A phenylalanine on one of the target's helices offers its ring to the binder, at a site that also takes in neighbouring strands and loops. The target is a putative DNA polymerase beta subunit from Planctomycetota, possibly a single domain of it, and the binder is a helical minibinder of 66 residues. All structures and binding outcomes here are computed, and none has been measured.

Target sequence: MTRKERFYTVIESNKEYLRELGVISIGIFGSVVRGEDSEHSDYDILVELKKEEKTFRAFTSLCDFLEKNLGNNYELITKESLSPHIGPHRLEEIENVKITS

Starting binder sequence: SEAEKLEREAEALIRENPEIYLKEVRAYVAQLEGLLEEAKKMGDEEKIRAYREMIEALRRMIEKYQ

Predicted structure:
């Protein structure tokens, strides 16, 4: 199972929980999305949270979920933390999963 | 205050597992910095003040435990 396949399996199996956390969408980019990853590659993860769920508790709960299911080798980036000069570049390759309509 | 409550919550987690929670707190500061920039664009002075206080509180925690 590739890291990309593992990511999708974890997300698709836990959509209800992610919805309860207030996740609108969650996706991957970087080496994992390109299939250029190794066993030690980080997951580069972009998340969008509902306005009312941009709290410390929601954020740490999501991080704990990711660590439990994907391990410690990930970077979690929120839509708000992307810079204008870097954000469009990282978004070119993102494979997003919609959680909440 | 929200900043004081956040500082206490962050410190409790960092003390439990600094290797994990310092990483998470740093990432949350990045989210708050993004929210601060959005509040500045909207001219929302109440949110600007609140986000600045929260960022300052968390940066103190990071400096204390790093």
């Amino acid at each position: 199972m590739t890291r990309k396949e593992r990511f999708y399996t974890v997300i698709e199996s836990n959509k209800e929980y992610l919805r309860e956390l207030g996740v609108i969408s969650i996706g991957i980019f970087g080496s994992v999305v390109r299939g250029e990853d190794s066993e030690h590659s980080d997951y580069d993860i972009l998340v969008e949270l509902k306005k009312e769920e941009k709290t410390f508790r929601a954020f740490t709960s999501l991080c704990d979920f990711l660590e439990k299911n994907l391990g410690n080798n990930y970077e979690l980036i929120t839509k708000e933390s992307l810079s204008p000069h870097i954000g469009p570049h990282r978004l070119e390759e993102i494979e997003n999963v919609k959680i909440t309509s | 205050s929200e900043a004081e409550k956040l500082e206490r919550e962050a410190e409790a987690l960092i003390r439990e597992n600094p290797e994990i929670y310092l990483k998470e707190v740093r990432a949350y500061v990045a989210q708050l910095e993004g929210l601060l920039e959005e509040a500045k664009k909207m001219g929302d002075e109440e949110k600007i003040r609140a986000y600045r206080e929260m960022i300052e509180a968390l940066r103190r925690m990071i400096e204390k435990y790093q």

That phenylalanine is the target's Phe56, and the binder meets it with both its first and second helices. Each design below adds one binder substitution to the best design so far and is compared with it.

The first design, p.Leu6Phe, alters a leucine in the first helix that rests against target Phe56. Once this variant is adopted, the binder is predicted to bind much more loosely. No reliable bound structure emerges, but a rigid aromatic ring may be too bulky for the space leucine fills.

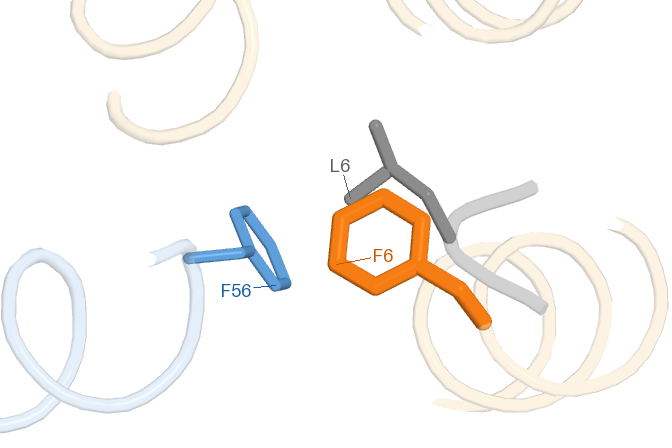
The p.Leu6Phe site beside target Phe56, with the old side chain in gray, the new one in orange and target residues in blue. In every panel, a dashed line is a polar contact in that particular model; the discussion ignores those that don't recur across predictions.

In the second helix, p.Glu38Lys reverses a negative charge lying near target Glu80. Once it is made, the modelled interaction is essentially preserved. Lys38 hydrogen-bonds to the backbone of target Glu80 and Leu82 and leans on Pro84. Binder Leu13, Tyr21 and Gln31 gain packing, while binder Lys23 and Tyr28 lose hydrogen bonds to the target backbone. These gains and losses may cancel, and the substitution is not kept.

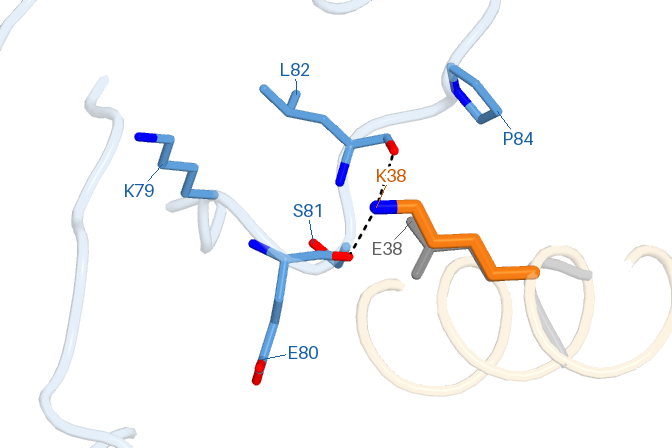
The p.Glu38Lys site with target Lys79, Glu80, Ser81, Leu82 and Pro84, the old binder overlaid on the new pose.

The substitution p.Lys23Leu removes a second-helix lysine that hydrogen-bonds to the backbone of target Asn72 and Tyr74. Relative to the best design so far, it makes a far poorer predicted binder. The complex cannot be modelled with confidence. Leucine has no side-chain donor, so it probably leaves those backbone groups without a partner.

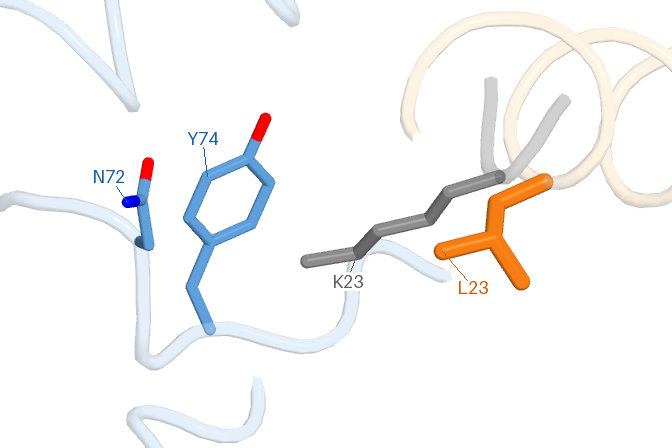
The p.Lys23Leu site with target Asn72 and Tyr74.

Another design, p.Lys23Asp, replaces the same backbone-bonding lysine with a short acid. With it in place, predicted binding falls sharply, and again no dependable pose is found. Aspartate cannot donate to backbone carbonyls either, and its charge may be repelled by target Glu67. Polarity alone seems insufficient here.

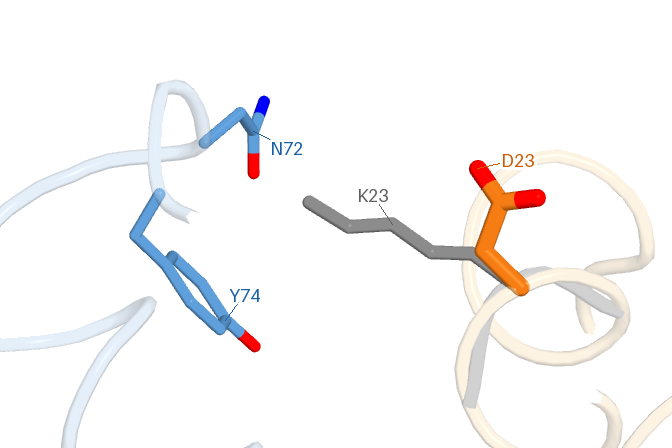
The p.Lys23Asp variant overlaid on the earlier design's pose, with target Asn72 and Tyr74.

One turn along, p.Ala27Asn enlarges an alanine that sits against target Phe59. With this variant adopted, the binder is expected to bind more loosely. Asn27 still touches Phe59 but finds no hydrogen-bonding partner on the target, so the likely cost is that of pressing a polar amide against a nonpolar ring.

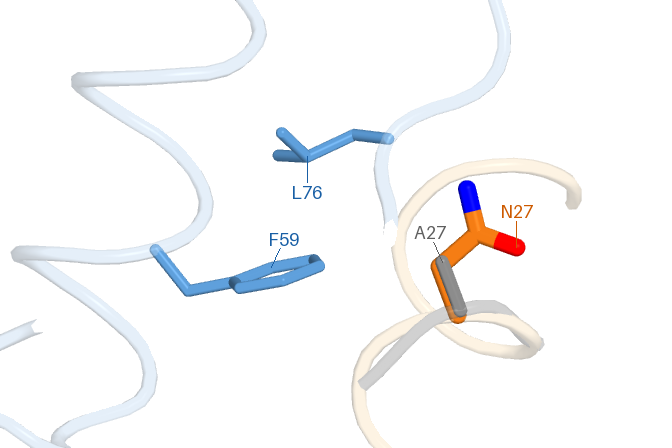
The p.Ala27Asn site with target Phe59 and Leu76.

The design p.Glu24Tyr replaces a second-helix glutamate that touches target Cys63 and lies close to the acidic Asp64 and Glu67. Once it is made, the computed interaction is strengthened. Tyr24 lies across target Thr60, Cys63 and Asp64, hydrogen-bonding to Asp64 and the Cys63 backbone, and binder Lys23 now packs against target Tyr74. Relief of repulsion and the added contacts probably both contribute. This becomes the best design so far.

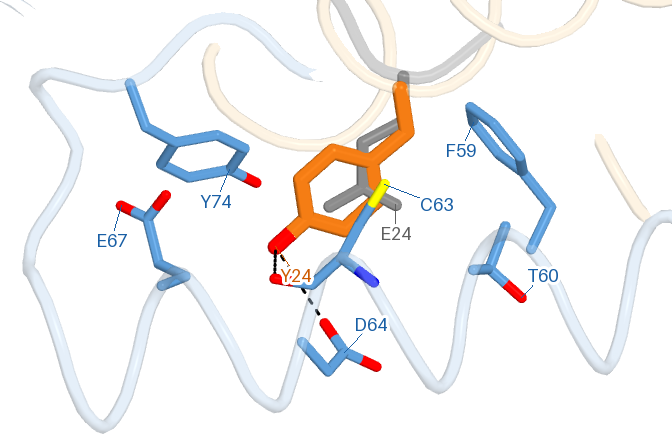
The p.Glu24Tyr site with target Phe59, Thr60, Cys63, Asp64, Glu67 and Tyr74.

Back in the first helix, p.Ala10Leu enlarges an alanine in contact with target Phe56. The result is a much poorer predicted binder than the best design so far. Leu10 still reaches the ring, but binder Glu9 and Leu13 no longer do. The larger side chain appears to hold its neighbours away from the target.

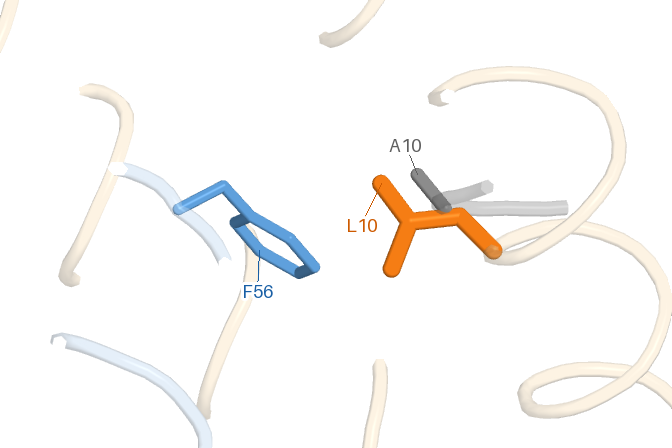
The p.Ala10Leu site with target Phe56.

Next door, p.Glu9Val changes a glutamate that lies against target Phe56 and forms a salt bridge with Arg57. With valine in place, predicted binding falls steeply. Val9 keeps the ring contact but cannot pair with the arginine. The lost salt bridge is a plausible cause, although valine's low helix propensity may also matter.

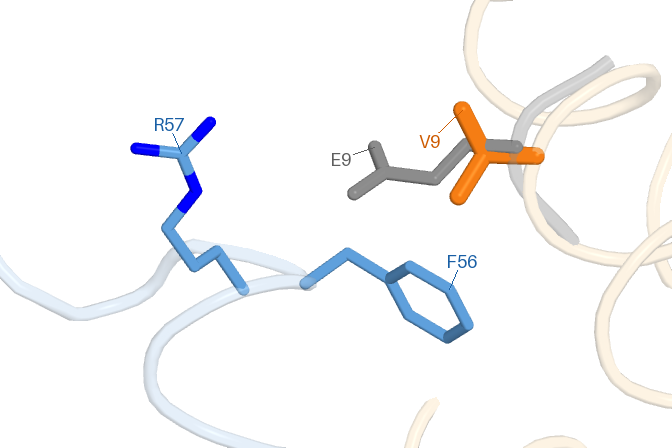
The p.Glu9Val site with target Phe56 and Arg57.

The substitution p.Tyr28Phe removes the hydroxyl from a second-helix tyrosine that contacts target Thr55, Phe56 and Phe59 and hydrogen-bonds to the backbone of Lys54 and Phe56. Once this variant is adopted, the binder is predicted to bind about as before. Phe28 retains the packing without the hydrogen bonds, suggesting that the ring does most of the work. Tyrosine is retained.

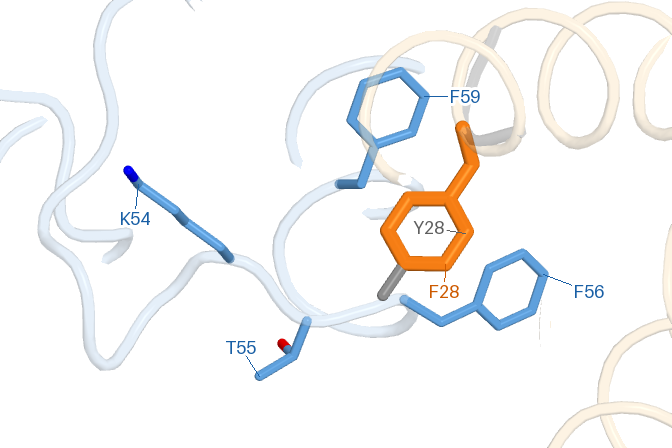
The p.Tyr28Phe site with target Lys54, Thr55, Phe56 and Phe59.

The design p.Ala30Pro alters a second-helix alanine that only grazes target Ser81. Once it is made, the modelled interaction is strengthened. Pro30 makes no more contact than alanine does, and binder Lys23 loses its packing and backbone hydrogen bond with target Tyr74, so the contacts do not explain the gain. Proline usually disrupts or bends a helix, and a change in backbone shape is one possibility. Pro30 joins Tyr24 in the best design so far.

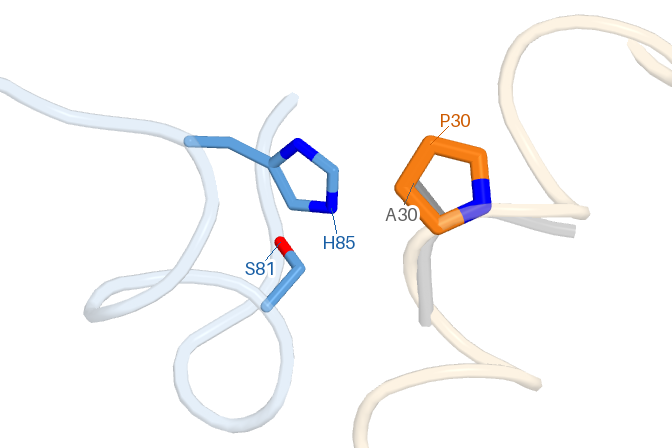
The p.Ala30Pro site with target Ser81 and His85.

With p.Leu6Ile, the leucine against target Phe56 is exchanged for its isomer. The variant is predicted to be about equivalent to the best design so far. Ile6 maintains the contact, consistent with a position that suits a medium-sized aliphatic side chain. Leucine stays.

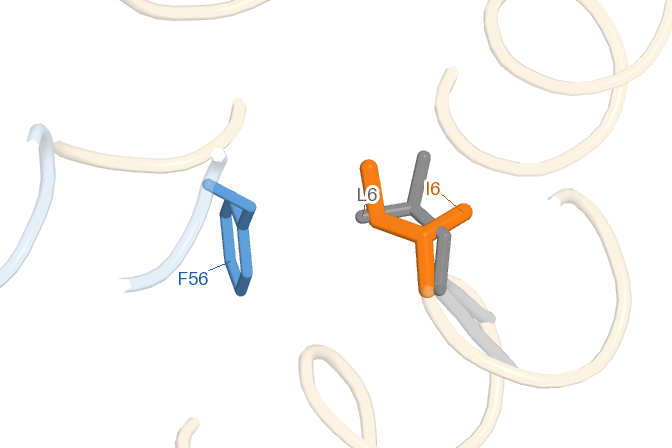
The p.Leu6Ile site with target Phe56.

The substitution p.Glu33Tyr changes a second-helix glutamate that has no consistent contact with the target. With it in place, computed binding stays roughly level. Tyr33 does not engage the target either, so the added ring presumably has nothing to act on, and it is not carried forward.

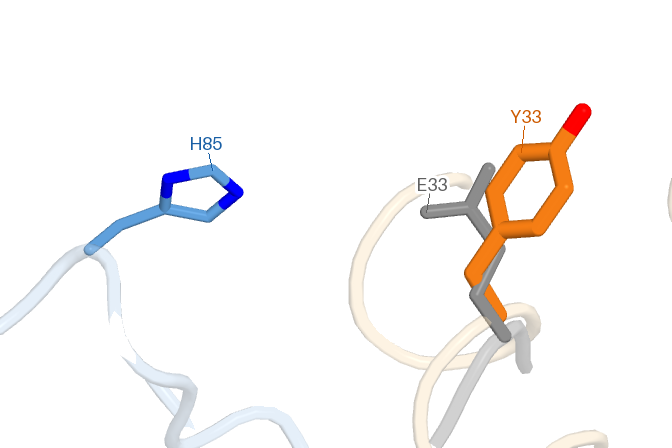
The p.Glu33Tyr site with target His85.

In p.Tyr28Gln, an amide replaces the tyrosine that lies against target Thr55, Phe56 and Phe59, and that now hydrogen-bonds only to the Phe56 backbone. This variant is expected to bind far more loosely, and its placement on the target is uncertain. Glutamine can form hydrogen bonds but lacks a broad nonpolar face, which again points to the ring as the important feature.

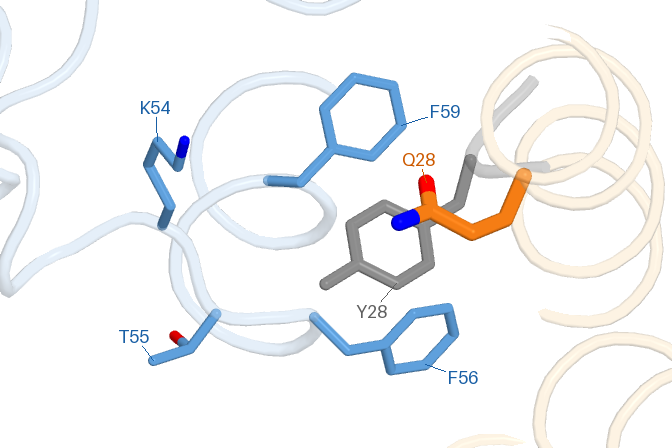
The p.Tyr28Gln site with target Lys54, Thr55, Phe56 and Phe59.

The design p.Tyr28Trp sets a larger ring against the same target residues. Once it is made, the predicted interaction is largely preserved. Trp28 keeps the packing and extends it to target Lys54, but lacks the backbone hydrogen bond. The position seems to accept aromatic rings of different sizes without rewarding the extra bulk, and tyrosine remains.

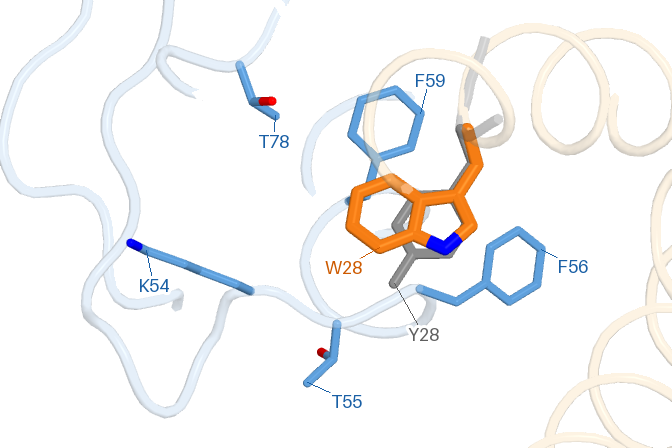
The p.Tyr28Trp site with target Lys54, Thr55, Phe56, Phe59 and Thr78.

Further along the second helix, p.Gln31Lys replaces a glutamine that contacts target Phe59 and Thr78. Relative to the best design so far, it makes a much poorer predicted binder. No trustworthy pose is obtained. A positive charge may be ill suited to a partly nonpolar surface bordered by target Lys54, even with Glu80 nearby.

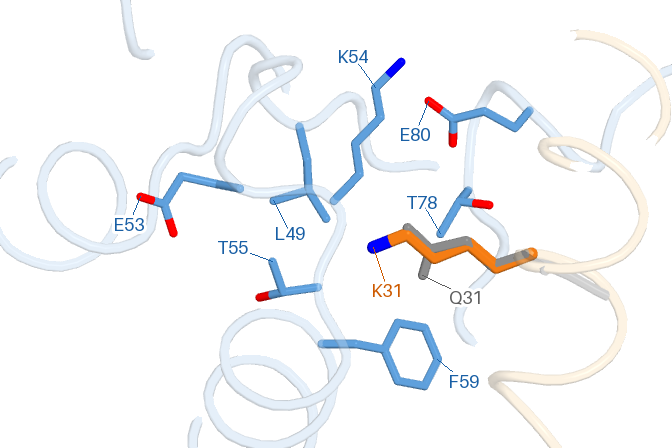
The p.Gln31Lys variant overlaid on the earlier design's pose, with target Leu49, Glu53, Lys54, Thr55, Phe59, Thr78 and Glu80.

The substitution p.Tyr28Phe is now made in the Pro30 background, where the tyrosine touches target Thr55, Phe56 and Phe59 and bonds to the Phe56 backbone. With it in place, predicted binding stays about level. Phe28 again keeps the packing and gives up the hydrogen bond, so the hydroxyl appears dispensable here too. The best design so far is unchanged.

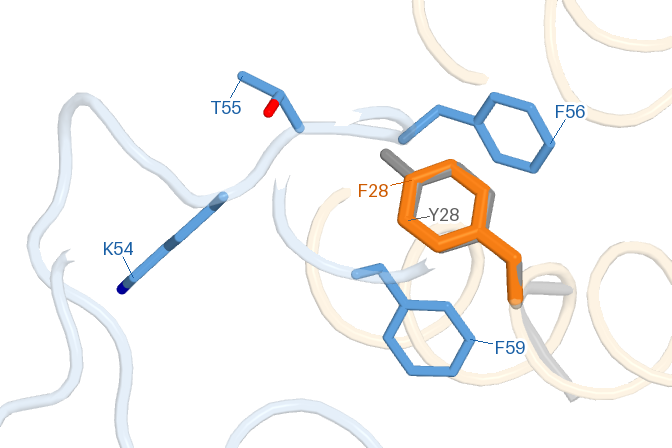
The p.Tyr28Phe site in the Pro30 background, with target Lys54, Thr55, Phe56 and Phe59.

The design p.Gln31Phe puts a ring in place of the glutamine touching target Phe59 and Thr78. Once this variant is adopted, the binder is predicted to bind more tightly. Phe31 keeps both contacts and also reaches target Leu49, Lys54 and Glu80. It probably fills a hollow lined by nonpolar residues and the carbon stems of charged ones, which would also account for the result with lysine. Phe31 is carried forward alongside Tyr24 and Pro30.

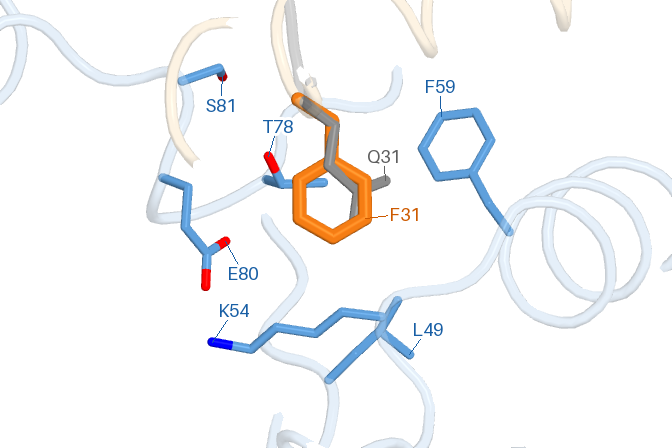
The p.Gln31Phe site with target Leu49, Lys54, Phe59, Thr78, Glu80 and Ser81.

The substitution p.Leu6Lys introduces a charge where leucine rests on target Phe56. Once it is made, the computed interaction is severely undermined. Lys6 makes no lasting contact, binder Glu9 and Leu13 lose their hold on Phe56, and binder Phe31 no longer touches target Leu49. A compact nonpolar side chain here seems to help seat the first helix.

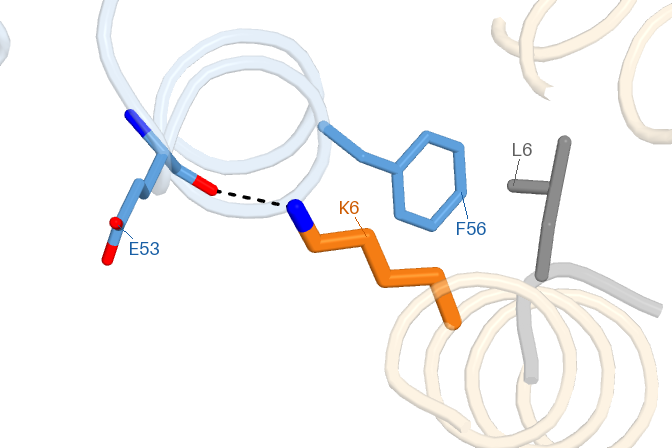
The p.Leu6Lys site with target Glu53 and Phe56.

The best design overall combines p.Glu24Tyr, p.Ala30Pro and p.Gln31Phe. Its interface is modelled with confidence, and it is predicted to bind far better than the starting design.

Final binder sequence: SEAEKLEREAEALIRENPEIYLKYVRAYVPFLEGLLEEAKKMGDEEKIRAYREMIEALRRMIEKYQ

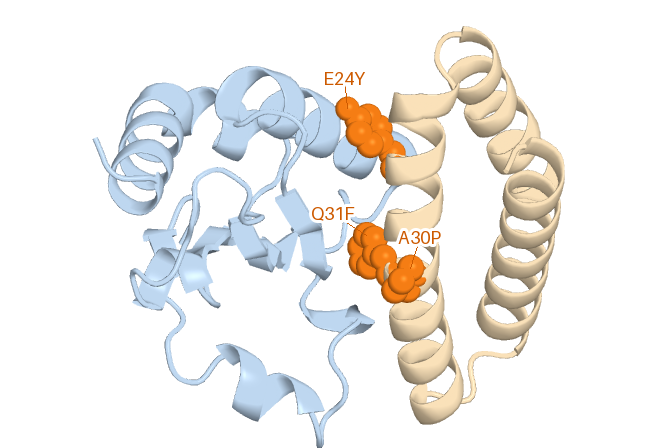
The whole final complex, with the target in pale blue, the binder in pale orange and the side chains that differ from the start as orange spheres.

The predictions favor a binder that closely surrounds target Phe56 and Phe59. Binder Leu6, Glu9, Ala10, Leu13, Val25 and Tyr28 gather around Phe56, while Ala27, Tyr28 and Phe31 cover Phe59. Position 6 suits leucine or isoleucine, and positions 10 and 27 suit alanine. Position 28 calls for an aromatic ring, whether tyrosine, phenylalanine or tryptophan, and position 31 does best with phenylalanine reaching toward target Leu49.

Around this core, the models favor tyrosine at binder position 24, bonding to target Asp64, and lysine at 23, which in the final design pairs with target Glu67, bonds to the Asn72 backbone and again rests on Tyr74. Glutamate is preferred to valine at 9, although its salt bridge to target Arg57 is absent from the final model. Proline at 30 is favored for reasons that remain unclear, and the changes tried at 33 and 38 make little difference. The predictions argue against extra bulk at 6 or 10, lysine at 6 or 31, a polar amide at 27 or 28, and loss of the lysine at 23.